# Mutational analysis of a minibinder against RimI

The target was the ribosomal protein S18 acetylase RimI from Acinetobacter.

Target sequence: MIELADFKDHQDILAVIEQSILSCVADHQNEPKKIEAWLSNKTSDQLKMWLQQHIGYSYKIDNRVQGFILFSASGYIFLNYVSPKHQGHGIGSALLHTATTHLNTLQINTLHVESTLTAANFYKNSGFVCTETLYEHQKPCAYVMQKTI

Starting minibinder sequence: MNVLDIELSDAGGRVFPFRLELDGPGAEMLFKRLRRYAEEFKKAEGDPEKQLEQLKKIHRAVEQYQIRDVSYSEDLEELSDTLSALIADREN

Co-folded model of the target and the binder:
Amino acid sequence: MIELADFKDHQDILAVIEQSILSCVADHQNEPKKIEAWLSNKTSDQLKMWLQQHIGYSYKIDNRVQGFILFSASGYIFLNYVSPKHQGHGIGSALLHTATTHLNTLQINTLHVESTLTAANFYKNSGFVCTETLYEHQKPCAYVMQKTI
Amino acid sequence: MNVLDIELSDAGGRVFPFRLELDGPGAEMLFKRLRRYAEEFKKAEGDPEKQLEQLKKIHRAVEQYQIRDVSYSEDLEELSDTLSALIADREN
């Protein structure tokens, strides 16, 4: 069941974010400093601010958050994380569809995302096209992508 | 310490200079992106649609960095607020 994210669920939401980031081996190579930096601002205080400033939805299974999406009212996806145990079951696609429906009511017709290496195939298979590749030390590290909705 | 100097403008030509200083993971890549987009913004003088596109690219890059990599920078927050106003100005 997908519902607007509620700060009361912050512990579950943060757990999904952490579990998903830890699984992104293509992006951080299990290097402790890269993981620590990526997780450093994923705190309850930051989440509270993000939910006040942007739009969040939670995917729940048995009343526990297993997926979380955060996006701006202008059509930019900041976070789209799914618990590793439930990946490959359409949760990310369902959250993306919910965000699309919400943004269409705001007359927004383009979604934008900066995809991690791990998520690149997900967004490509979801109809996003890459408009720019970002490089670090001459290797791809992220893909700037968009989709007409 | 990474340092970026960029210049943006509203539709009427009023100039908004920014000097940004930032350290940490991803700061160098962010500033390279912002410099490139700001250069394209300047080159697009006389093309309002292309200038708006570059402002939106800068805005998205700053917001993504603040959420994904670093949660707070006074310089980035000021830039983000100004970008929101510049985009709204050009869309009216």
């Amino acid at each position: 069941m997908i519902e607007l994210a509620d700060f009361k669920d912050h512990q579950d939401i943060l757990a999904v974010i952490e579990q998903s980031i830890l699984s992104c081996v293509a992006d951080h190579q299990n290097e402790p400093k890269k993981i620590e930096a990526w997780l450093s601002n994923k705190t309850s205080d930051q989440l509270k601010m993000w939910l006040q400033q942007h739009i969040g939805y939670s995917y729940k299974i048995d009343n526990r958050v297993q997926g979380f999406i955060l996006f701006s009212a202008s059509g930019y996806i900041f976070l789209n994380y799914v618990s590793p145990k439930h990946q490959g079951h359409g949760i990310g696609s369902a959250l993306l569809h919910t965000a699309t429906t919400h943004l269409n009511t705001l007359q927004i017709n383009t979604l934008h995302v900066e995809s991690t290496l791990t998520a690149a195939n997900f967004y490509k298979n979801s109809g996003f096209v890459c408009t720019e590749t970002l490089y670090e030390h001459q290797k791809p590290c992220a893909y700037v992508m968009q989709k007409t909705i | 310490m990474n340092v970026l100097d960029i210049e943006l403008s509203d539709a009427g030509g009023r100039v908004f200079p920014f000097r940004l200083e930032l350290d940490g993971p991803g700061a160098e890549m962010l500033f390279k992106r912002l410099r490139r987009y700001a250069e394209e913004f300047k080159k697009a003088e006389g093309d309002p649609e292309k200038q708006l596109e570059q402002l939106k690219k800068i805005h998205r890059a700053v917001e993504q960095y603040q959420i994904r990599d670093v949660s707070y920078s006074e310089d980035l927050e000021e830039l983000s607020d100004t970008l929101s106003a510049l985009i709204a100005d050009r869309e009216n």

All structures and binding outcomes described here were computational estimates, and none was measured experimentally.

## Both helices and the target's strands

The first variant combined p.Tyr37Phe in binder helix 1 with p.Arg60Ser in helix 2. Tyr37 had hydrogen-bonded to target Glu132, while Arg60 had rested against target Tyr76 and His112. The pair was predicted to be strongly deleterious. Phe37 lacked a hydroxyl and made no lasting contact, and the short Ser60 reached only target Tyr76, so either loss may have mattered.

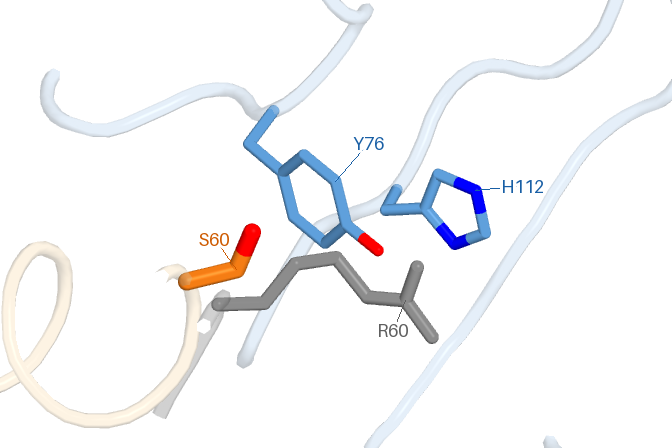
The p.Arg60Ser site with target Tyr76 and His112, showing the old side chain in gray, the new one in orange and target residues in blue. Throughout, dashed lines are the polar contacts of just the one model drawn; some don't hold up in repeat predictions, and the text doesn't count them.

The mutations p.Arg36Leu and p.Arg60Gln replaced helix 1's salt bridge partner for target Glu132 and the arginine beside target Tyr76 and His112. Binding was predicted to weaken greatly. Leu36 fell out of contact, Gln60 retained only target Tyr76, and binder Tyr37 lost its hydrogen bond. Weaker anchoring at target Glu132 was a plausible contributor.

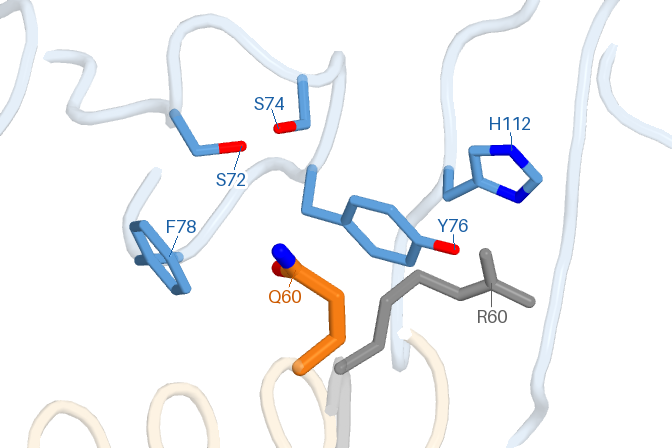
The p.Arg60Gln site with target Tyr76, Phe78 and His112.

In the next variant, p.Arg60Phe accompanied p.Gln64His, one helical turn along, where the glutamine had touched target Tyr76 and Glu114. The predicted effect was positive, and this variant became the current lead. Phe60 lay across target Tyr76, Phe78, Val113 and Glu114, with His64 against Phe78 and Glu114. Flat rings probably suited this partly aromatic strand surface, although their contributions could not be separated.

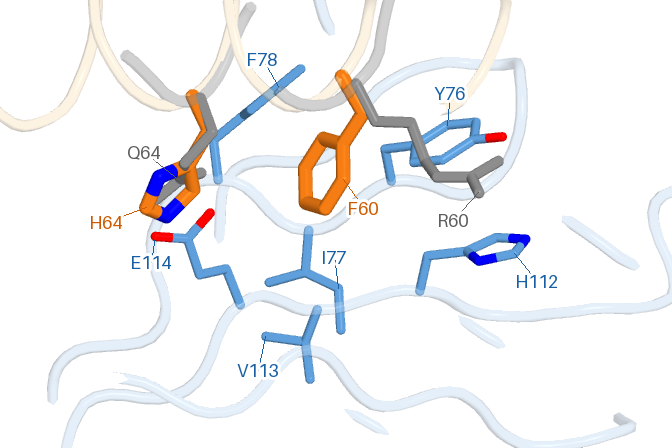
The p.Arg60Phe and p.Gln64His sites with target Tyr76, Phe78, Val113 and Glu114.

## The end of helix 2

Two helix 2 mutations, p.Lys56Met and p.Ile67Leu, were then made in the current lead. Lys56 had only grazed target Tyr76, whereas Ile67 had nestled against target Trp50, Phe78 and Leu79, with backbone hydrogen bonds to Asn41 and Lys42. The variant was predicted to be highly deleterious. The binder docked differently, with Met56 against target Trp50, His54 and Phe78, and Leu67 beside Trp38 and Leu39. Methionine may have competed for the hydrophobic patch, or leucine may have fitted it poorly.

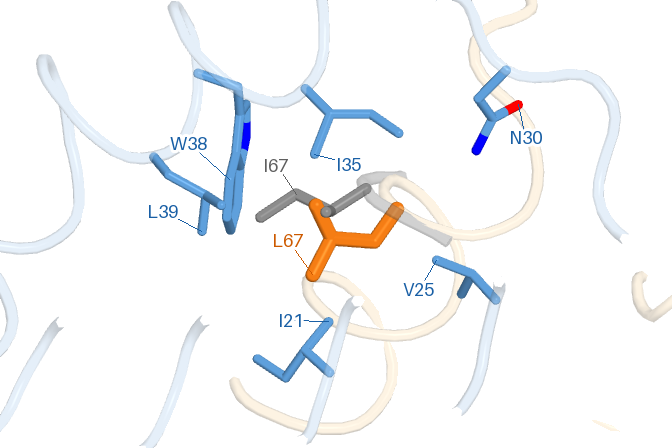
The p.Ile67Leu site with target Trp38 and Leu39, with the old binder laid onto the new pose.

A broader variant carried p.Tyr37Lys, p.His64Ile, p.Ile67Met and p.Arg68Trp. The first three residues had engaged target Glu132, Phe78 with Glu114, and the Trp50 patch, respectively. Arg68 had touched target Trp38 and bonded through its backbone to Lys42. The predicted effect was strongly negative. Lys37 formed a salt bridge to target Glu132 and Ile64 kept the same neighbors, but Met67 lost target Leu79 and Trp68 turned to Thr116. Disruption at the helix end may have outweighed the new charge pair.

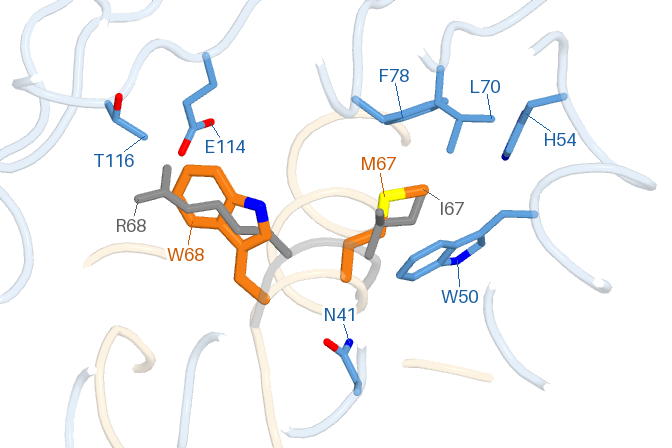
The p.Ile67Met and p.Arg68Trp sites with target Asn41, Trp50, Phe78 and Thr116.

The combination of p.Tyr37Asp, p.Ile67Leu, p.Arg68Asp and p.Val70Ile revisited the contacts with target Glu132, Trp50 and Trp38. It also altered a loop valine whose backbone had bonded to target Asn41. A severe weakening of binding was predicted, and the complex could not be modelled reliably. Repulsion between Asp37 and target Glu132 was one possible cause.

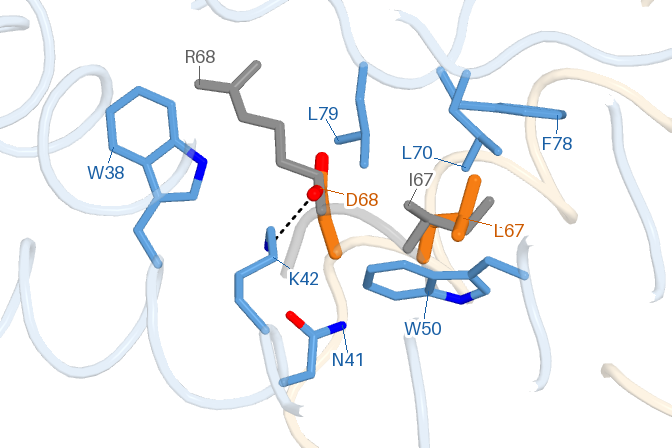
The p.Ile67Leu and p.Arg68Asp sites with target Trp38, Lys42, Trp50 and Phe78.

## Around target Glu114 and Glu132

Binder Arg33, in helix 1, had formed a salt bridge with target Glu114 and leaned on Leu134, while binder Phe60 had covered the strands from Tyr76 to Glu114. Changing them through p.Arg33Met and p.Phe60Leu was predicted to be strongly deleterious. No dependable arrangement emerged, perhaps because a charge and a ring were removed from the same region.

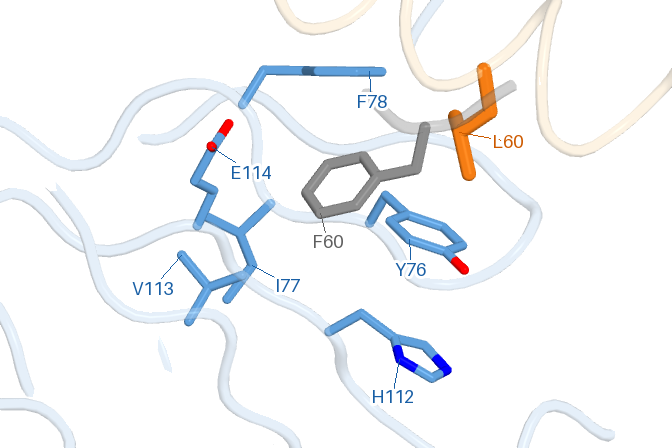
The p.Phe60Leu site with target Tyr76, Phe78, Val113 and Glu114.

Next, p.Tyr37Phe removed the hydroxyl that bonded to target Glu132, and p.Phe60Met replaced the ring lying across the strands. The variant was predicted to weaken binding substantially. Phe37 again disengaged, and Met60 touched only target Tyr76, suggesting that hydrophobicity alone did not reproduce the broad coverage of phenylalanine.

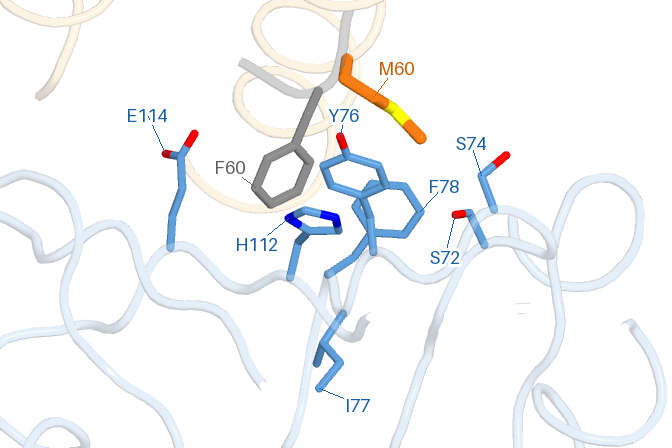
The p.Phe60Met site with target Tyr76, Phe78 and Glu114.

With p.Arg33His and p.Arg36His, the helix 1 residues that formed salt bridges to target Glu114 and Glu132 were replaced together. The predicted effect was large and negative, and the binder's placement became uncertain. Histidine, being shorter and mostly uncharged at neutral pH, was probably a poor substitute opposite these carboxylates.

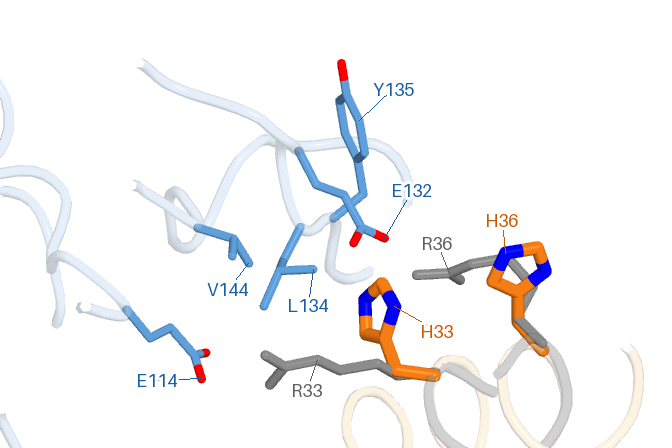
The p.Arg33His and p.Arg36His sites with target Glu114, Glu132 and Leu134.

Another variant paired p.Arg33Tyr, at the contact with target Glu114 and Leu134, with p.Asp69Leu, at a helix 2 residue that had brushed target Ala37, Ser40 and Asn41. It was predicted to be deleterious. Tyr33 lay against target Glu132 and Leu134 and hydrogen-bonded to the backbone of Tyr135, while Leu69 remained peripheral. These contacts apparently did not repay the lost salt bridge.

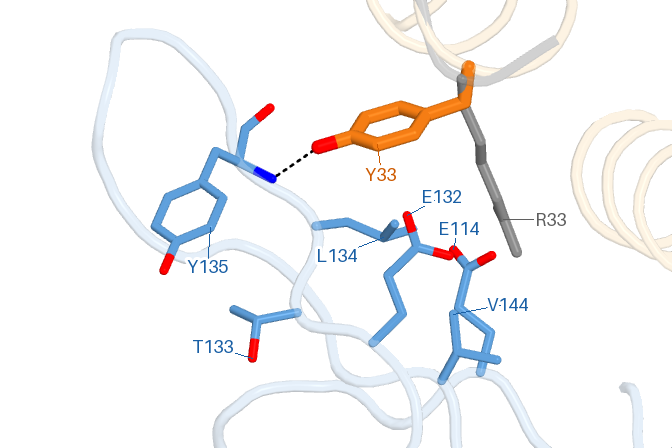
The p.Arg33Tyr site with target Glu114, Glu132, Leu134 and Tyr135.

## Helix 2 and the flanking contacts

The mutations p.Pro25Glu, p.Ile67Val, p.Arg68Asn and p.Asp69Arg were introduced together. Pro25, in a loop, had touched target Ala37, and Ile67 had occupied the Trp50 patch. Arg68 had contacted target Trp38 and Lys42, and Asp69 had sat at the rim. The set was predicted to strengthen binding and became the current lead.

Val67 preserved the contacts with target Trp50, Phe78 and Leu79, although of its backbone bonds only that to Asn41 remained. Asn68 kept the bond to target Lys42 and added one to the backbone of Phe78. Binder His59 now touched and hydrogen-bonded to target Tyr76, and binder Phe60 exchanged target Phe78 for His112. Arg69 stayed marginal, and Glu25 kept target Ala37 but lay near the like-charged Glu136. Compact side chains may have seated helix 2 better, but no mutation could be credited individually.

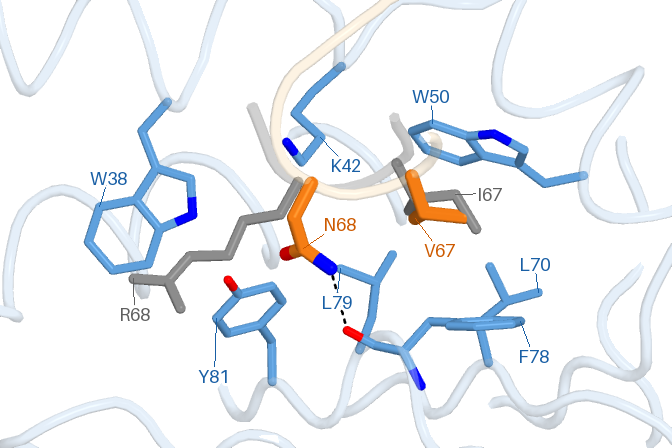
The p.Ile67Val and p.Arg68Asn sites with target Lys42, Trp50, Phe78 and Leu79.

In this background, p.Tyr37Asn altered the hydrogen bond donor to target Glu132, and p.His64Ile the ring beside target Phe78 and Glu114. The predicted effect was negative. Ile64 retained those neighbors, but Asn37 was probably too short to reach its partner. Binder Asn68 also lost its bonds to target Lys42 and Phe78.

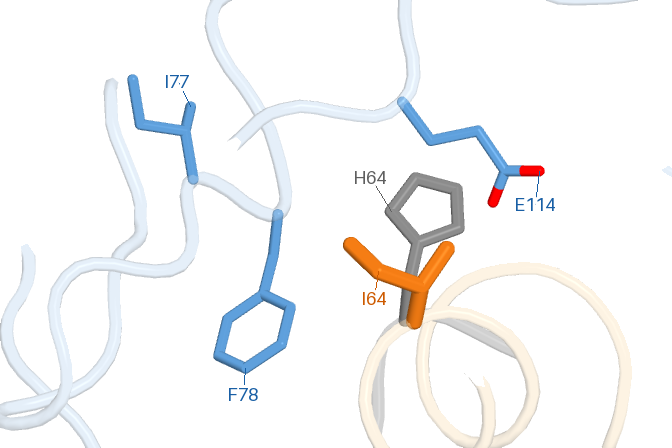
The p.His64Ile site with target Ile77, Phe78 and Glu114.

Binder Glu63 had lain against target Tyr76 and Phe78, and binder Val67 against the Trp50 patch. The variant bearing p.Glu63Arg and p.Val67Asp was predicted to be severely deleterious. It yielded no trustworthy model, but burying an aspartate among hydrophobic residues would be expected to be costly.

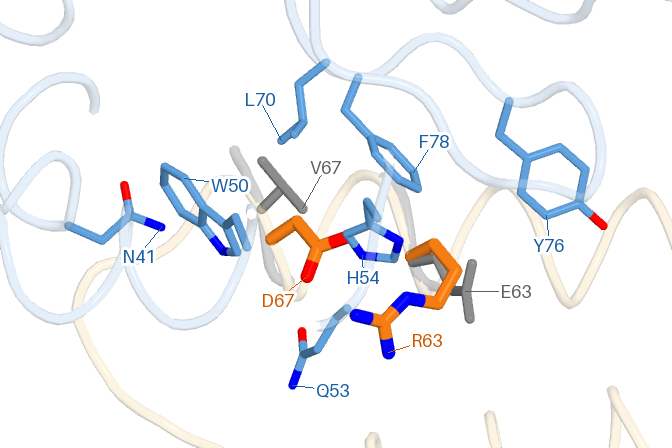
The p.Val67Asp and p.Glu63Arg sites with target Trp50, Tyr76 and Phe78, with the variant laid onto the earlier design's pose.

The mutations p.Glu25Val, p.Glu63Asp, p.His64Met and p.Asn68Asp altered the loop contact with target Ala37 and a run of helix 2 residues around target Phe78. Binding was predicted to be much weaker. Val25 and Met64 kept their contacts, but Asp63 and binder His59 both lost target Tyr76. Asp68 hydrogen-bonded to target Trp38 in place of the Phe78 backbone, possibly because a carboxylate lacks the donor group of an amide.

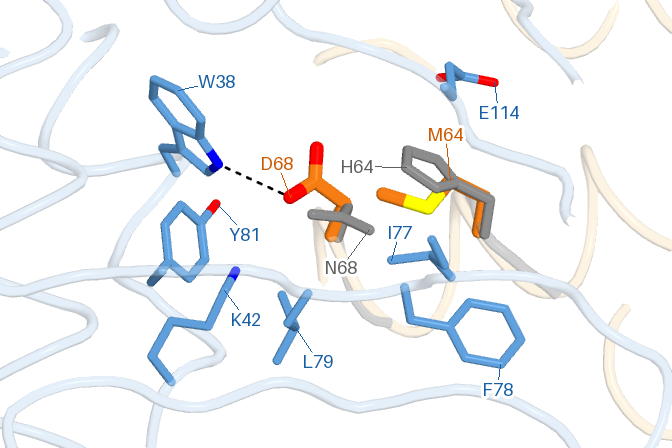
The p.Asn68Asp and p.His64Met sites with target Trp38, Lys42, Phe78 and Glu114.

Isoleucines were introduced by p.Phe60Ile and p.Asn68Ile, replacing the ring over target Tyr76, His112, Val113 and Glu114 and the residue bonded to target Lys42 and Phe78. A strongly negative effect was predicted. Ile60 reached only target Tyr76 and His112, and Ile68 made only a backbone bond to Asn41. Reduced coverage and the missing amide probably both contributed.

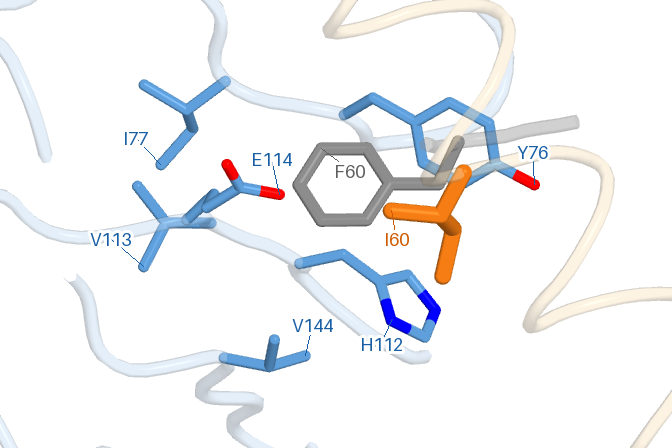
The p.Phe60Ile site with target Tyr76, His112, Val113 and Glu114.

The pair p.Tyr37Arg and p.Glu63Trp changed the contacts with target Glu132 and with target Tyr76 and Phe78, respectively. It was predicted to be highly deleterious. Arg37 formed a salt bridge to target Glu132, and Trp63 met His54, Ser72 and Phe78. However, binder His59 lost target Tyr76 and binder His64 lost target Phe78, so the bulky indole may have displaced its neighbors.

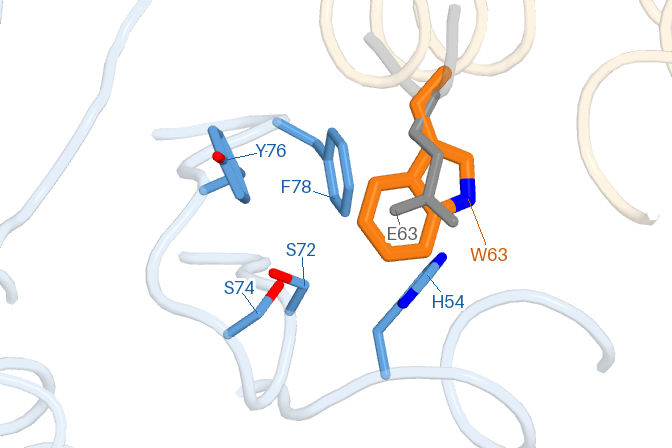
The p.Glu63Trp site with target His54, Ser72, Tyr76 and Phe78.

## Helix 1 and the binder loops

Tyrosines replaced the arginines paired with target Glu114 and Glu132 in the variant carrying p.Arg33Tyr and p.Arg36Tyr. This was predicted to weaken binding sharply, and the docking was left unresolved. As with the histidines, the likely cause was the loss of positive charge facing an acidic surface.

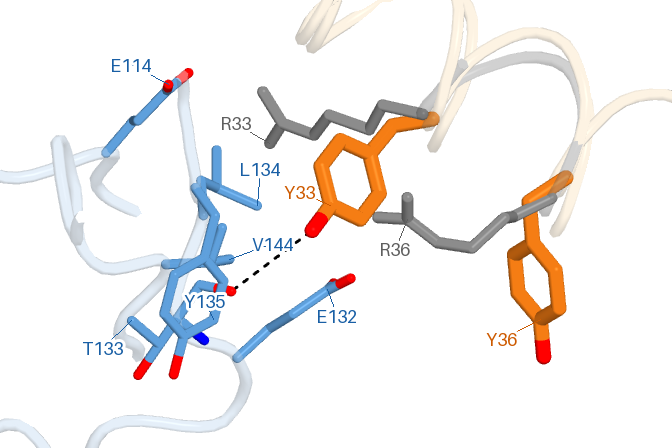
The p.Arg33Tyr and p.Arg36Tyr sites with target Glu114, Glu132 and Leu134.

In the loops, p.Glu25Arg reversed the charge beside target Ala37 and Glu136, and p.Val70Thr altered the residue whose backbone bonded to target Asn41. The variant was predicted to be roughly neutral, and the current lead was retained. Arg25 still touched target Ala37, while Thr70 traded the hydrogen bond for contact with Ser40 and Asn41. Either these edge positions were tolerant or the effects cancelled.

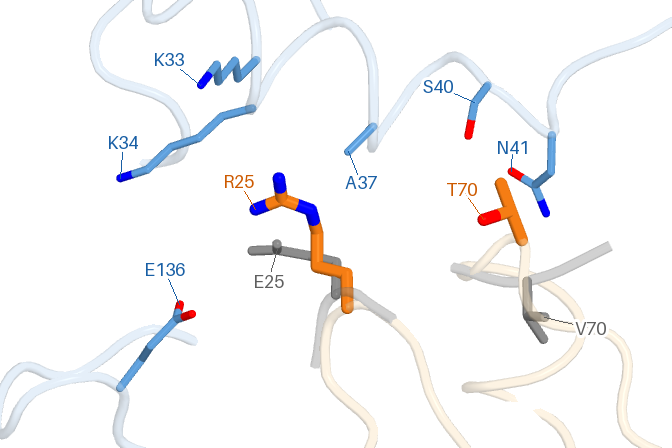
The p.Glu25Arg and p.Val70Thr sites with target Ala37, Ser40, Asn41 and Glu136.

## The interface as a whole

The best design carried p.Pro25Glu, p.Arg60Phe, p.Gln64His, p.Ile67Val, p.Arg68Asn and p.Asp69Arg. It was predicted to bind far better than the starting design, and its interface was modelled with confidence.

Final sequence: MNVLDIELSDAGGRVFPFRLELDGEGAEMLFKRLRRYAEEFKKAEGDPEKQLEQLKKIHFAVEHYQVNRVSYSEDLEELSDTLSALIADREN

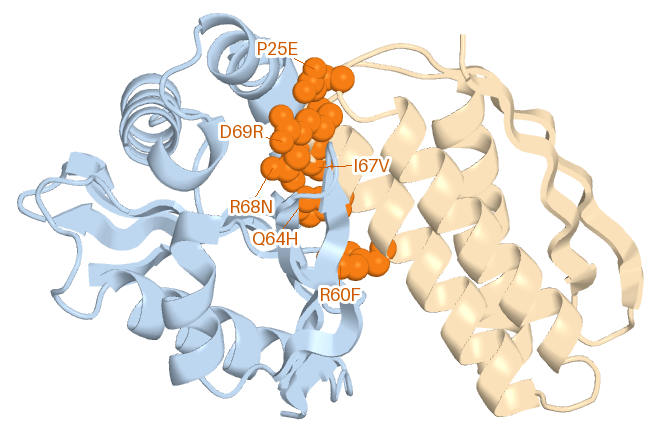
The whole final complex, with the target in pale blue, the binder in pale orange and side chains that differ from the start as orange spheres.

Because mutations were always made in combination, the preferences at individual positions remained inferences. On binder helix 1, the predictions favored long, positively charged side chains at positions 33 and 36, opposite target Glu114 and Glu132. They also favored tyrosine at 37, donating a hydrogen bond to target Glu132. Every variant that replaced one of these fared worse, even when a new salt bridge formed.

On binder helix 2, they favored an aromatic ring at 60 across the target's strands, histidines at 59 and 64 beside target Tyr76 and Phe78, and glutamate retained at 63. Position 67 suited a β-branched hydrophobic residue against target Trp50, Phe78 and Leu79, and position 68 a small amide able to bond to the target backbone. Loop positions 25 and 70 appeared more permissive. The predictions argued against neutralizing the helix 1 arginines, placing small or aliphatic residues at 60, adding bulk at 63, putting a charge at 67, or using acidic or hydrophobic side chains at 68.